A phenylalanine on one helix of the target, a DUF6932 family protein from Rhodobacterales, lay at the center of the site addressed by a 65-residue minibinder. All complexes described here were modeled, and the binding outcomes are predictions drawn from them rather than measurements.

Target sequence: MIRIKFDYAPILAPGRHNVSKSEFTRLFVTGRGPRRLELNFSLHKLMLELEALGILCEVWVNGSFACEKQSPSDVDVVVVVWHEVFVSLSNAAKDFLYTLQVPEEKYDGCIDAFLCVEYPKDHELYEYDNPEDWAQTFGSENSDEWLKGFAVLEIGTQS

Starting binder sequence: SSIIKEAIKKVIKKNGKKATIEEILSFDDEDLDFFSPIDKEDLADFIAQNDDFILDDDEVYIIDN

Here is the predicted structure of the unmutated complex.
């Protein structure tokens, strides 16, 4: 048989929701069971590693973690990095970002991450990789019956 | 091997051979401060489900074999 995926009610209203680490924890983790606590430890470790490497970025969270599913298997994230920031990163920081896309290599498979390098609309690479396509996927595409919000955690620019 | 397990083990080892759930939650460690607020029942449930630990009358021990 084909794998069957069930839709769950979204926690956030449709659209983009900038949240602090503590707001994120209150919304998605606190009182929601031990699996979400475990996953949140991995997510915060990811954020600490991004900060330690000086990677100025946003972490976008969607998937079953952003829905009312009680025991999600992982946290789906997109790490969004402005192209001028990306070009200036050390080789170690770039290697970290590329390795994130192989989830079994980090965080015991708890984090399913993708890298999005953000370009301005008039840049020649804009049409091949852009955050608007990810926002469409995360915010409105999960199921015909449900429009979903996604959470945004800022790294390296705010407390 | 998981991040949460190692954080809990670190706290228990710094506390001695054991720690209560409340002692773990109140431990002054940067690794746990980043995850606040931690729900007491969520932590207890995690520990109880995990083979690395024994939870006996609110006291948590590490299983080393």
């Amino acid at each position: 048989m084909i794998r069957i995926k069930f839709d769950y009610a979204p926690i956030l209203a449709p659209g983009r929701h900038n949240v602090s680490k503590s707001e994120f924890t209150r919304l998605f983790v606190t009182g929601r069971g031990p699996r979400r606590l475990e996953l949140n430890f991995s997510l915060h470790k990811l954020m600490l590693e991004l900060e330690a490497l000086g990677i100025l970025c946003e972490v976008w969270v969607n998937g079953s973690f952003a829905c009312e599913k009680q025991s999600p298997s992982d946290v789906d994230v997109v790490v969004v990095v402005w192209h001028e920031v990306f070009v200036s990163l050390s080789n170690a920081a770039k290697d970290f970002l590329y390795t994130l896309q192989v989830p079994e290599e980090k965080y015991d498979g708890c984090i399913d991450a993708f890298l999005c390098v953000e370009y301005p609309k008039d840049h020649e690479l804009y049409e091949y990789d852009n955050p608007e396509d990810w926002a469409q996927t995360f915010g409105s595409e999960n199921s015909d019956e449900w429009l979903k919000g996604f959470a945004v955690l800022e790294i390296g620019t705010q407390s | 091997s998981s991040i949460i397990k190692e954080a809990i083990k670190k706290v228990i080892k710094k506390n001695g051979k054991k720690a209560t759930i409340e002692e773990i939650l109140s431990f002054d460690d940067e690794d746990l401060d980043f995850f606040s607020p931690i729900d007491k029942e969520d932590l207890a449930d995690f520990i109880a489900q995990n083979d690395d630990f024994i939870l006996d009358d609110d006291e948590v021990y590490i299983i080393d074999n």

In the starting complex, that residue, Phe41, was surrounded by Ile3, Ile4, Ala7, Leu32, Phe35 and Ile38 of the binder. To one side, the binder's Asp42 hydrogen-bonded to the backbone of Gly31 and Gly33 in a target loop. Each variant was built on and compared with the best design so far, termed the parent, and all swaps were in the binder.

Introducing tyrosine in place of Phe35 and glutamate in place of Asp42 sharply decreased predicted affinity. Phe35 had rested against the target's Phe41 and His44, but the variant could not be placed with confidence. Glutamate keeps the charge of aspartate but is one carbon longer, so it may have overshot the backbone of the target loop.

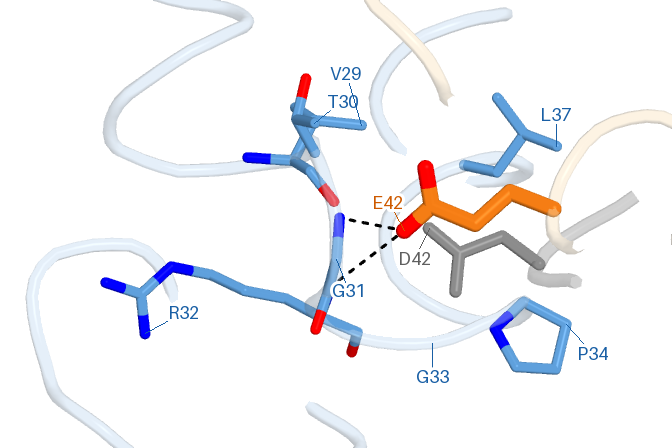
Glutamate (orange) in place of Asp42 (gray), with the target's residues in blue, including Gly31, Gly33 and Leu37. The close-ups each come from a single predicted structure, whose polar contacts are dashed; the text follows the consensus of the predictions, so the two can differ.

For predicted binding, glutamate in place of Asp42 with tyrosine in place of Phe46 was strongly detrimental. Phe46 had lain against the target's Pro34 and Glu38. Again no reliable pose emerged, which cast suspicion on the shared glutamate without isolating it.

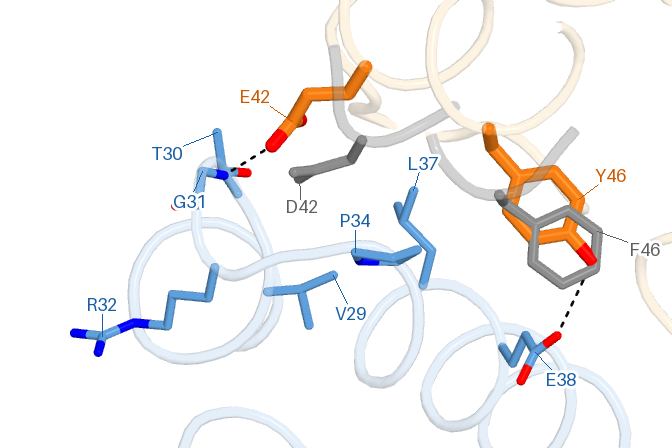
Glutamate in place of Asp42 and tyrosine in place of Phe46, near the target's Gly31, Pro34 and Glu38.

With tyrosine in place of Phe34, glycine in place of Asp45 and glutamate in place of Gln49, computed binding worsened. Tyr34 touched the target's Phe41, His44, Lys45 and Leu48 but lacked the backbone hydrogen bond that Phe34 had made to His44. Gly45 gave up contact with the target's Pro34, which position 49 only grazed in either form. Glycine may also have loosened its helix.

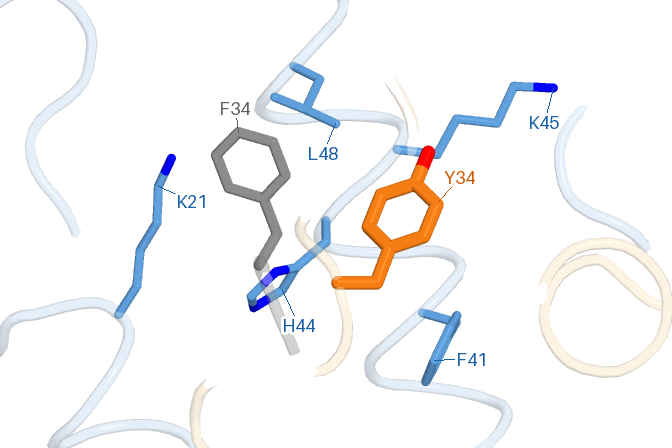
Tyrosine in place of Phe34, beside the target's Phe41, His44, Lys45 and Leu48.

Glutamate in place of Pro37, arginine in place of Asp42 and histidine in place of Phe46 were estimated to diminish binding greatly. Pro37 had met the target's Thr25, Arg26 and Thr30, and the new contacts could not be established. Arginine is long and positive, and probably could not reproduce the hydrogen bonds of Asp42.

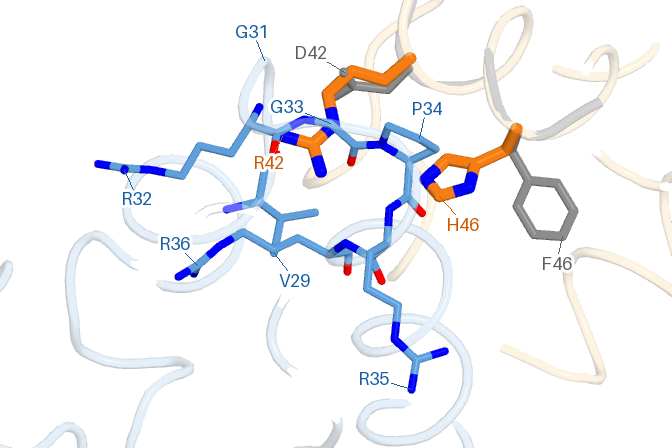
Arginine in place of Asp42 and histidine in place of Phe46, overlaid on the parent's pose near the target's Gly31, Gly33 and Pro34.

Introducing glycine in place of Leu32 and proline in place of Asp39 decreased predicted affinity. Without a side chain, position 32 no longer covered the target's Phe41, a plausible hydrophobic cost. Pro39 touched the target's Thr30 rather than Gly31, and the binder's Pro37 lost its contacts.

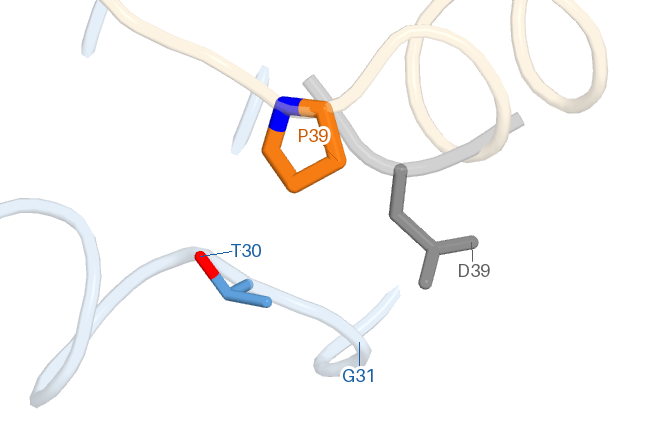
Proline in place of Asp39, next to the target's Thr30 and Gly31.

Phenylalanine in place of Ile4, lysine in place of Glu6 and phenylalanine in place of Ile38 were together highly detrimental to modeled binding. Both isoleucines had contacted the target's Leu37 and Phe41, whereas Glu6 had no stable partner. Two added rings may have crowded that patch, although the pose was too uncertain to tell.

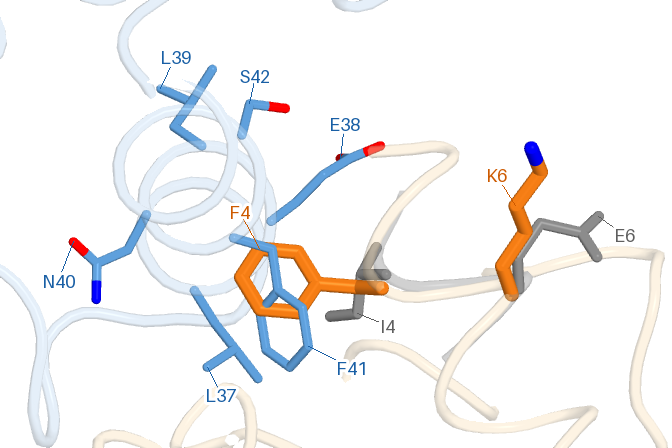
Phenylalanine in place of Ile4 and lysine in place of Glu6, overlaid on the parent's pose by the target's Leu37, Glu38 and Phe41.

With phenylalanine in place of Ile38 and alanine in place of Leu43, predicted binding worsened markedly. Both original side chains had leaned on the target's Leu37, and the variant found no dependable position. The recurrence of Phe38 suggested little room for a ring there, though shortening Leu43 could also have contributed.

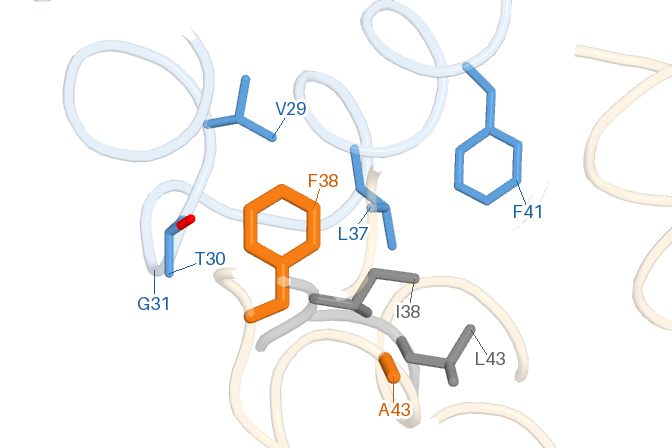
Phenylalanine in place of Ile38 and alanine in place of Leu43, overlaid on the parent's pose near the target's Leu37 and Phe41.

Modeling indicated that leucine in place of Ile3, asparagine in place of Phe34 and leucine in place of Phe35 diminished binding. Leu3 kept the target's Phe41 and Tyr107 but not Ser42 or Lys45, Asn34 lost its Leu48, and Leu35 lost its His44. A new salt bridge from the binder's Asp31 to the target's Lys45 apparently did not offset removing two aromatic rings.

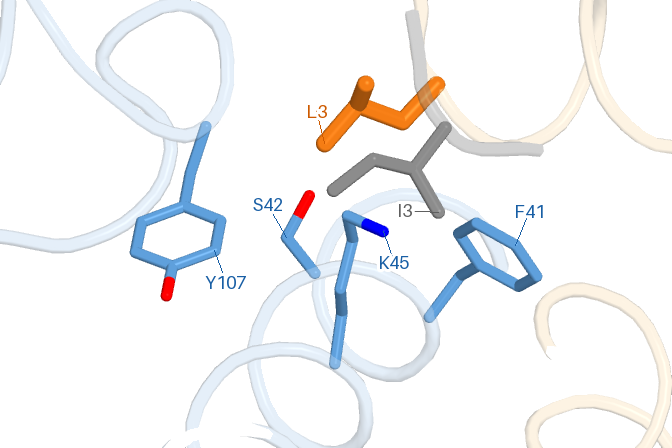
Leucine in place of Ile3, among the target's Phe41, Ser42, Lys45 and Tyr107.

Introducing threonine in place of Ser2 and proline in place of both Asp33 and Asp39 greatly decreased computed affinity. Thr2 stayed at the fringe, Pro33 gained the target's Phe41 and His44, and Pro39 met its Thr30. However, the binder shifted, and Ile3 and Phe34 lost contacts, perhaps because the prolines constrained the backbone.

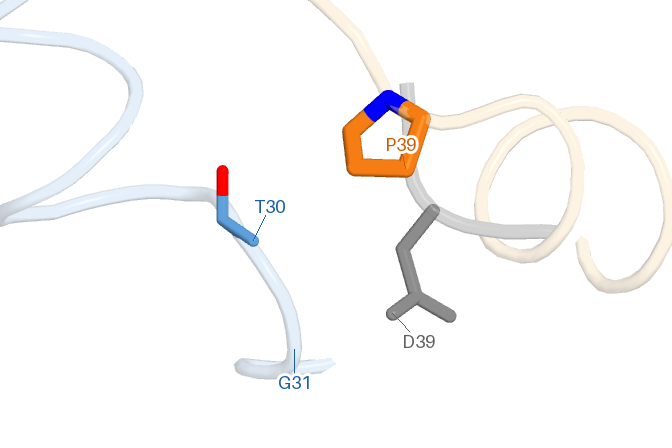
Proline in place of Asp39, shown with the target's Thr30 and Gly31.

For predicted binding, phenylalanine in place of both Ile4 and Ser36, with glutamate in place of Pro37, was beneficial. Phe4 met the same target residues as isoleucine, Leu37, Glu38 and Phe41, and may have covered them more fully. Phe36 made no lasting contact, Glu37 kept only the target's Thr25, and the binder's Ser2 gained a hydrogen bond to the target's Glu38. Phe4 and Glu37 were thus tolerated despite their earlier showings, and this variant became the parent.

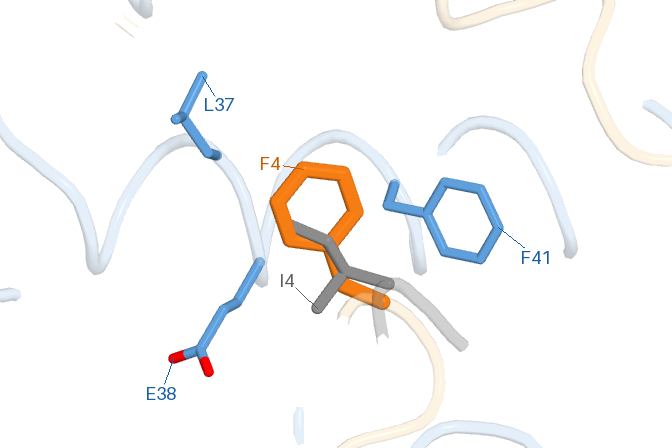
Phenylalanine in place of Ile4, against the target's Leu37, Glu38 and Phe41.

With leucine in place of Ile3 and tyrosine in place of Phe46, modeled binding improved. Tyr46 preserved the ring's packing on the target's Pro34, Leu37 and Glu38 and added a hydrogen bond to Glu38, the likeliest gain. Leu3 touched fewer target residues, chiefly Phe41 and Tyr107. Both swaps were carried forward, which further implicated Glu42 in the earlier loss with Tyr46.

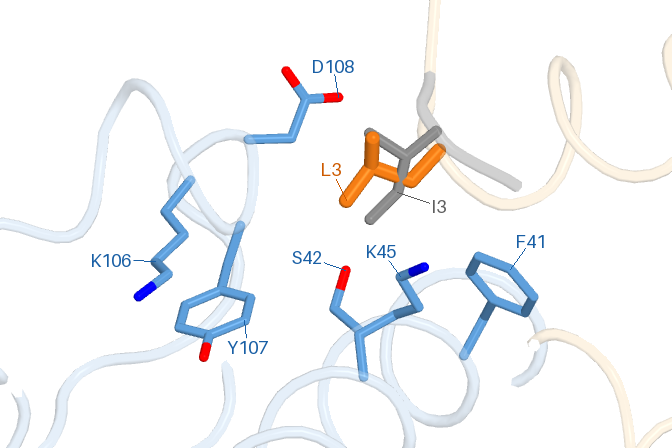
Leucine in place of Ile3, near the target's Phe41, Tyr107 and Asp108.

Aspartate in place of Phe4, arginine in place of Glu30 and methionine in place of Glu37 were estimated to diminish binding severely. No trustworthy pose remained. Glu30 and Glu37 had been peripheral, whereas Asp4 would put a negative charge beside the target's Glu38 and its hydrophobic Leu37 and Phe41, making it the most plausible cause.

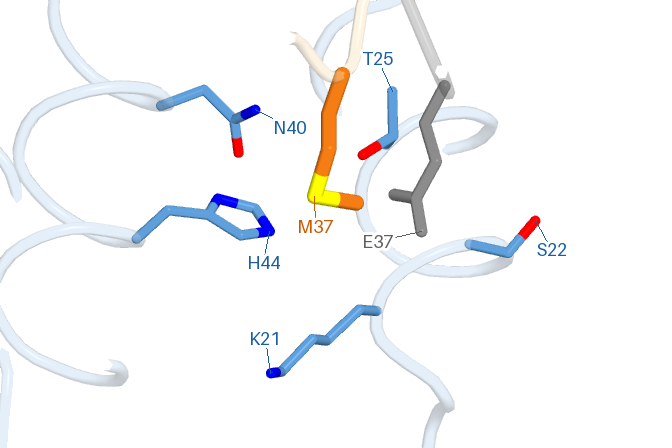
Methionine in place of Glu37, overlaid on the parent's pose near the target's Lys21, Ser22 and Thr25.

Introducing arginine in place of Glu37, alanine in place of Asp39 and isoleucine in place of Ala44 increased predicted affinity. The long Arg37 lay along the target's Lys21, Ser22 and Thr25, where glutamate in the parent had reached only Ser22. Ala39 just brushed the target's Thr30, and Ile44 stayed off the interface. Elsewhere, the binder's Glu30 and Asp31 paired with the target's Lys45, and Asp31 also hydrogen-bonded to its His44. These additions may explain the gain, and the variant became the parent.

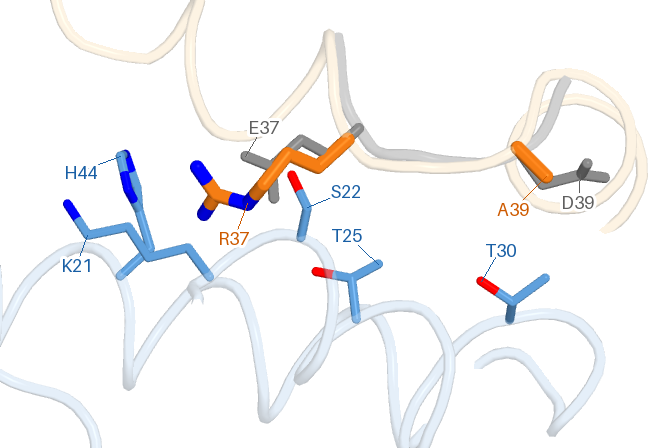
Arginine in place of Glu37 and alanine in place of Asp39, with the target's Lys21, Ser22, Thr25 and Thr30.

Glycine in place of Asp31, tyrosine in place of Phe34 and proline in place of Arg37 were detrimental to computed binding. Gly31 forfeited the polar links to the target's His44 and Lys45, Tyr34 moved from its Asn40 and Phe41 toward Leu48, and Pro37 reached only its Ser22. Any of these losses could have been responsible.

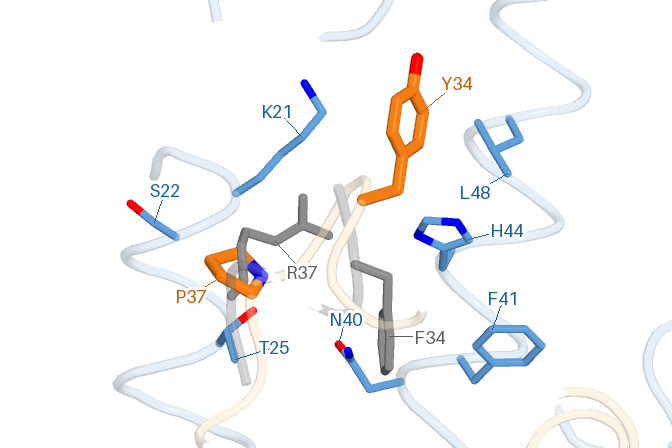
Tyrosine in place of Phe34 and proline in place of Arg37, near the target's Ser22, His44 and Leu48.

With methionine in place of Ser1 and threonine in place of Ser2, predicted binding worsened greatly. Position 1 still only grazed the target's Asp108, while Thr2, despite its hydroxyl, lost the hydrogen bond to the target's Glu38. The binder's Glu30 also lost its salt bridge, and Asp31 its hydrogen bond. The local contacts did not explain these distant effects.

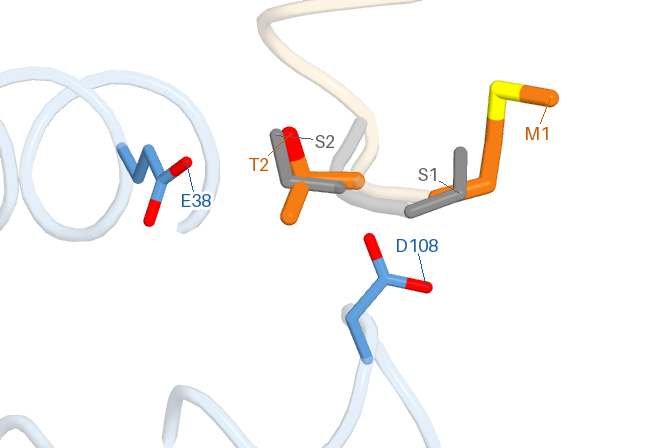
Methionine in place of Ser1 and threonine in place of Ser2, beside the target's Glu38 and Asp108.

Modeling estimated that asparagine in place of Asp31, tyrosine in place of Phe34 and leucine in place of Ile38 diminished binding. Tyr34 added hydrogen bonds to the target's Asn40 and nearby backbone, and Leu38 kept contact with its Leu37. Neutral Asn31, however, hardly reached the target, and both salt bridges to its Lys45 vanished, probably outweighing the new bonds.

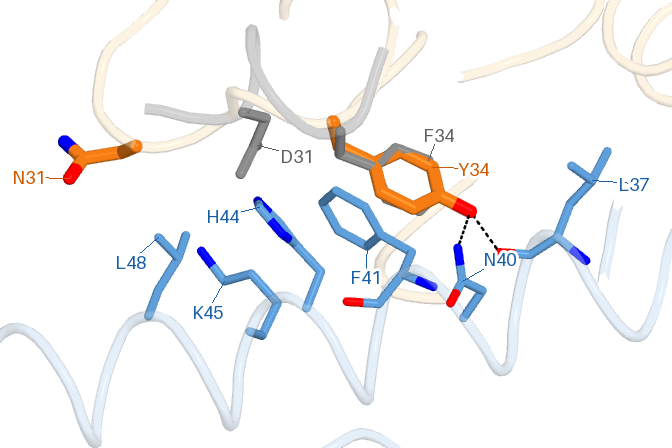
Asparagine in place of Asp31 and tyrosine in place of Phe34, with the target's Asn40, Phe41, His44 and Lys45.

The best design overall carried Leu3, Phe4, Phe36, Arg37, Ala39, Ile44 and Tyr46. It had a confidently modeled interface and was predicted to bind far better than the starting binder.

Final binder sequence: SSLFKEAIKKVIKKNGKKATIEEILSFDDEDLDFFFRIAKEDLIDYIAQNDDFILDDDEVYIIDN

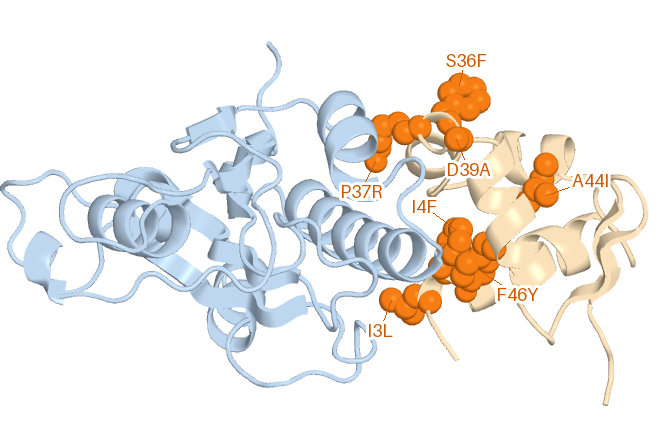
The final complex, with the target in pale blue, the binder in pale orange and side chains that differ from the start as orange spheres.

Because swaps were always made in groups, individual preferences remained inferences. The predictions favored hydrophobic cover for the target's Phe41 and Leu37, supplied by the binder's Leu3, Phe4, Ala7, Phe34 and Ile38. Around that core, they favored hydroxyls from Ser2 and Tyr46 for the target's Glu38, acidic side chains at 30 and 31 for its Lys45, a long arginine at 37 along its Lys21, Ser22 and Thr25, and a short aspartate at 42 for the backbone of its Gly31. They disfavored variants with a charge at binder position 4, a ring at 38, a longer side chain at 42, an uncharged residue at 31, threonine at 2, tyrosine or asparagine at 34, glycine at a contact position, or proline at 39.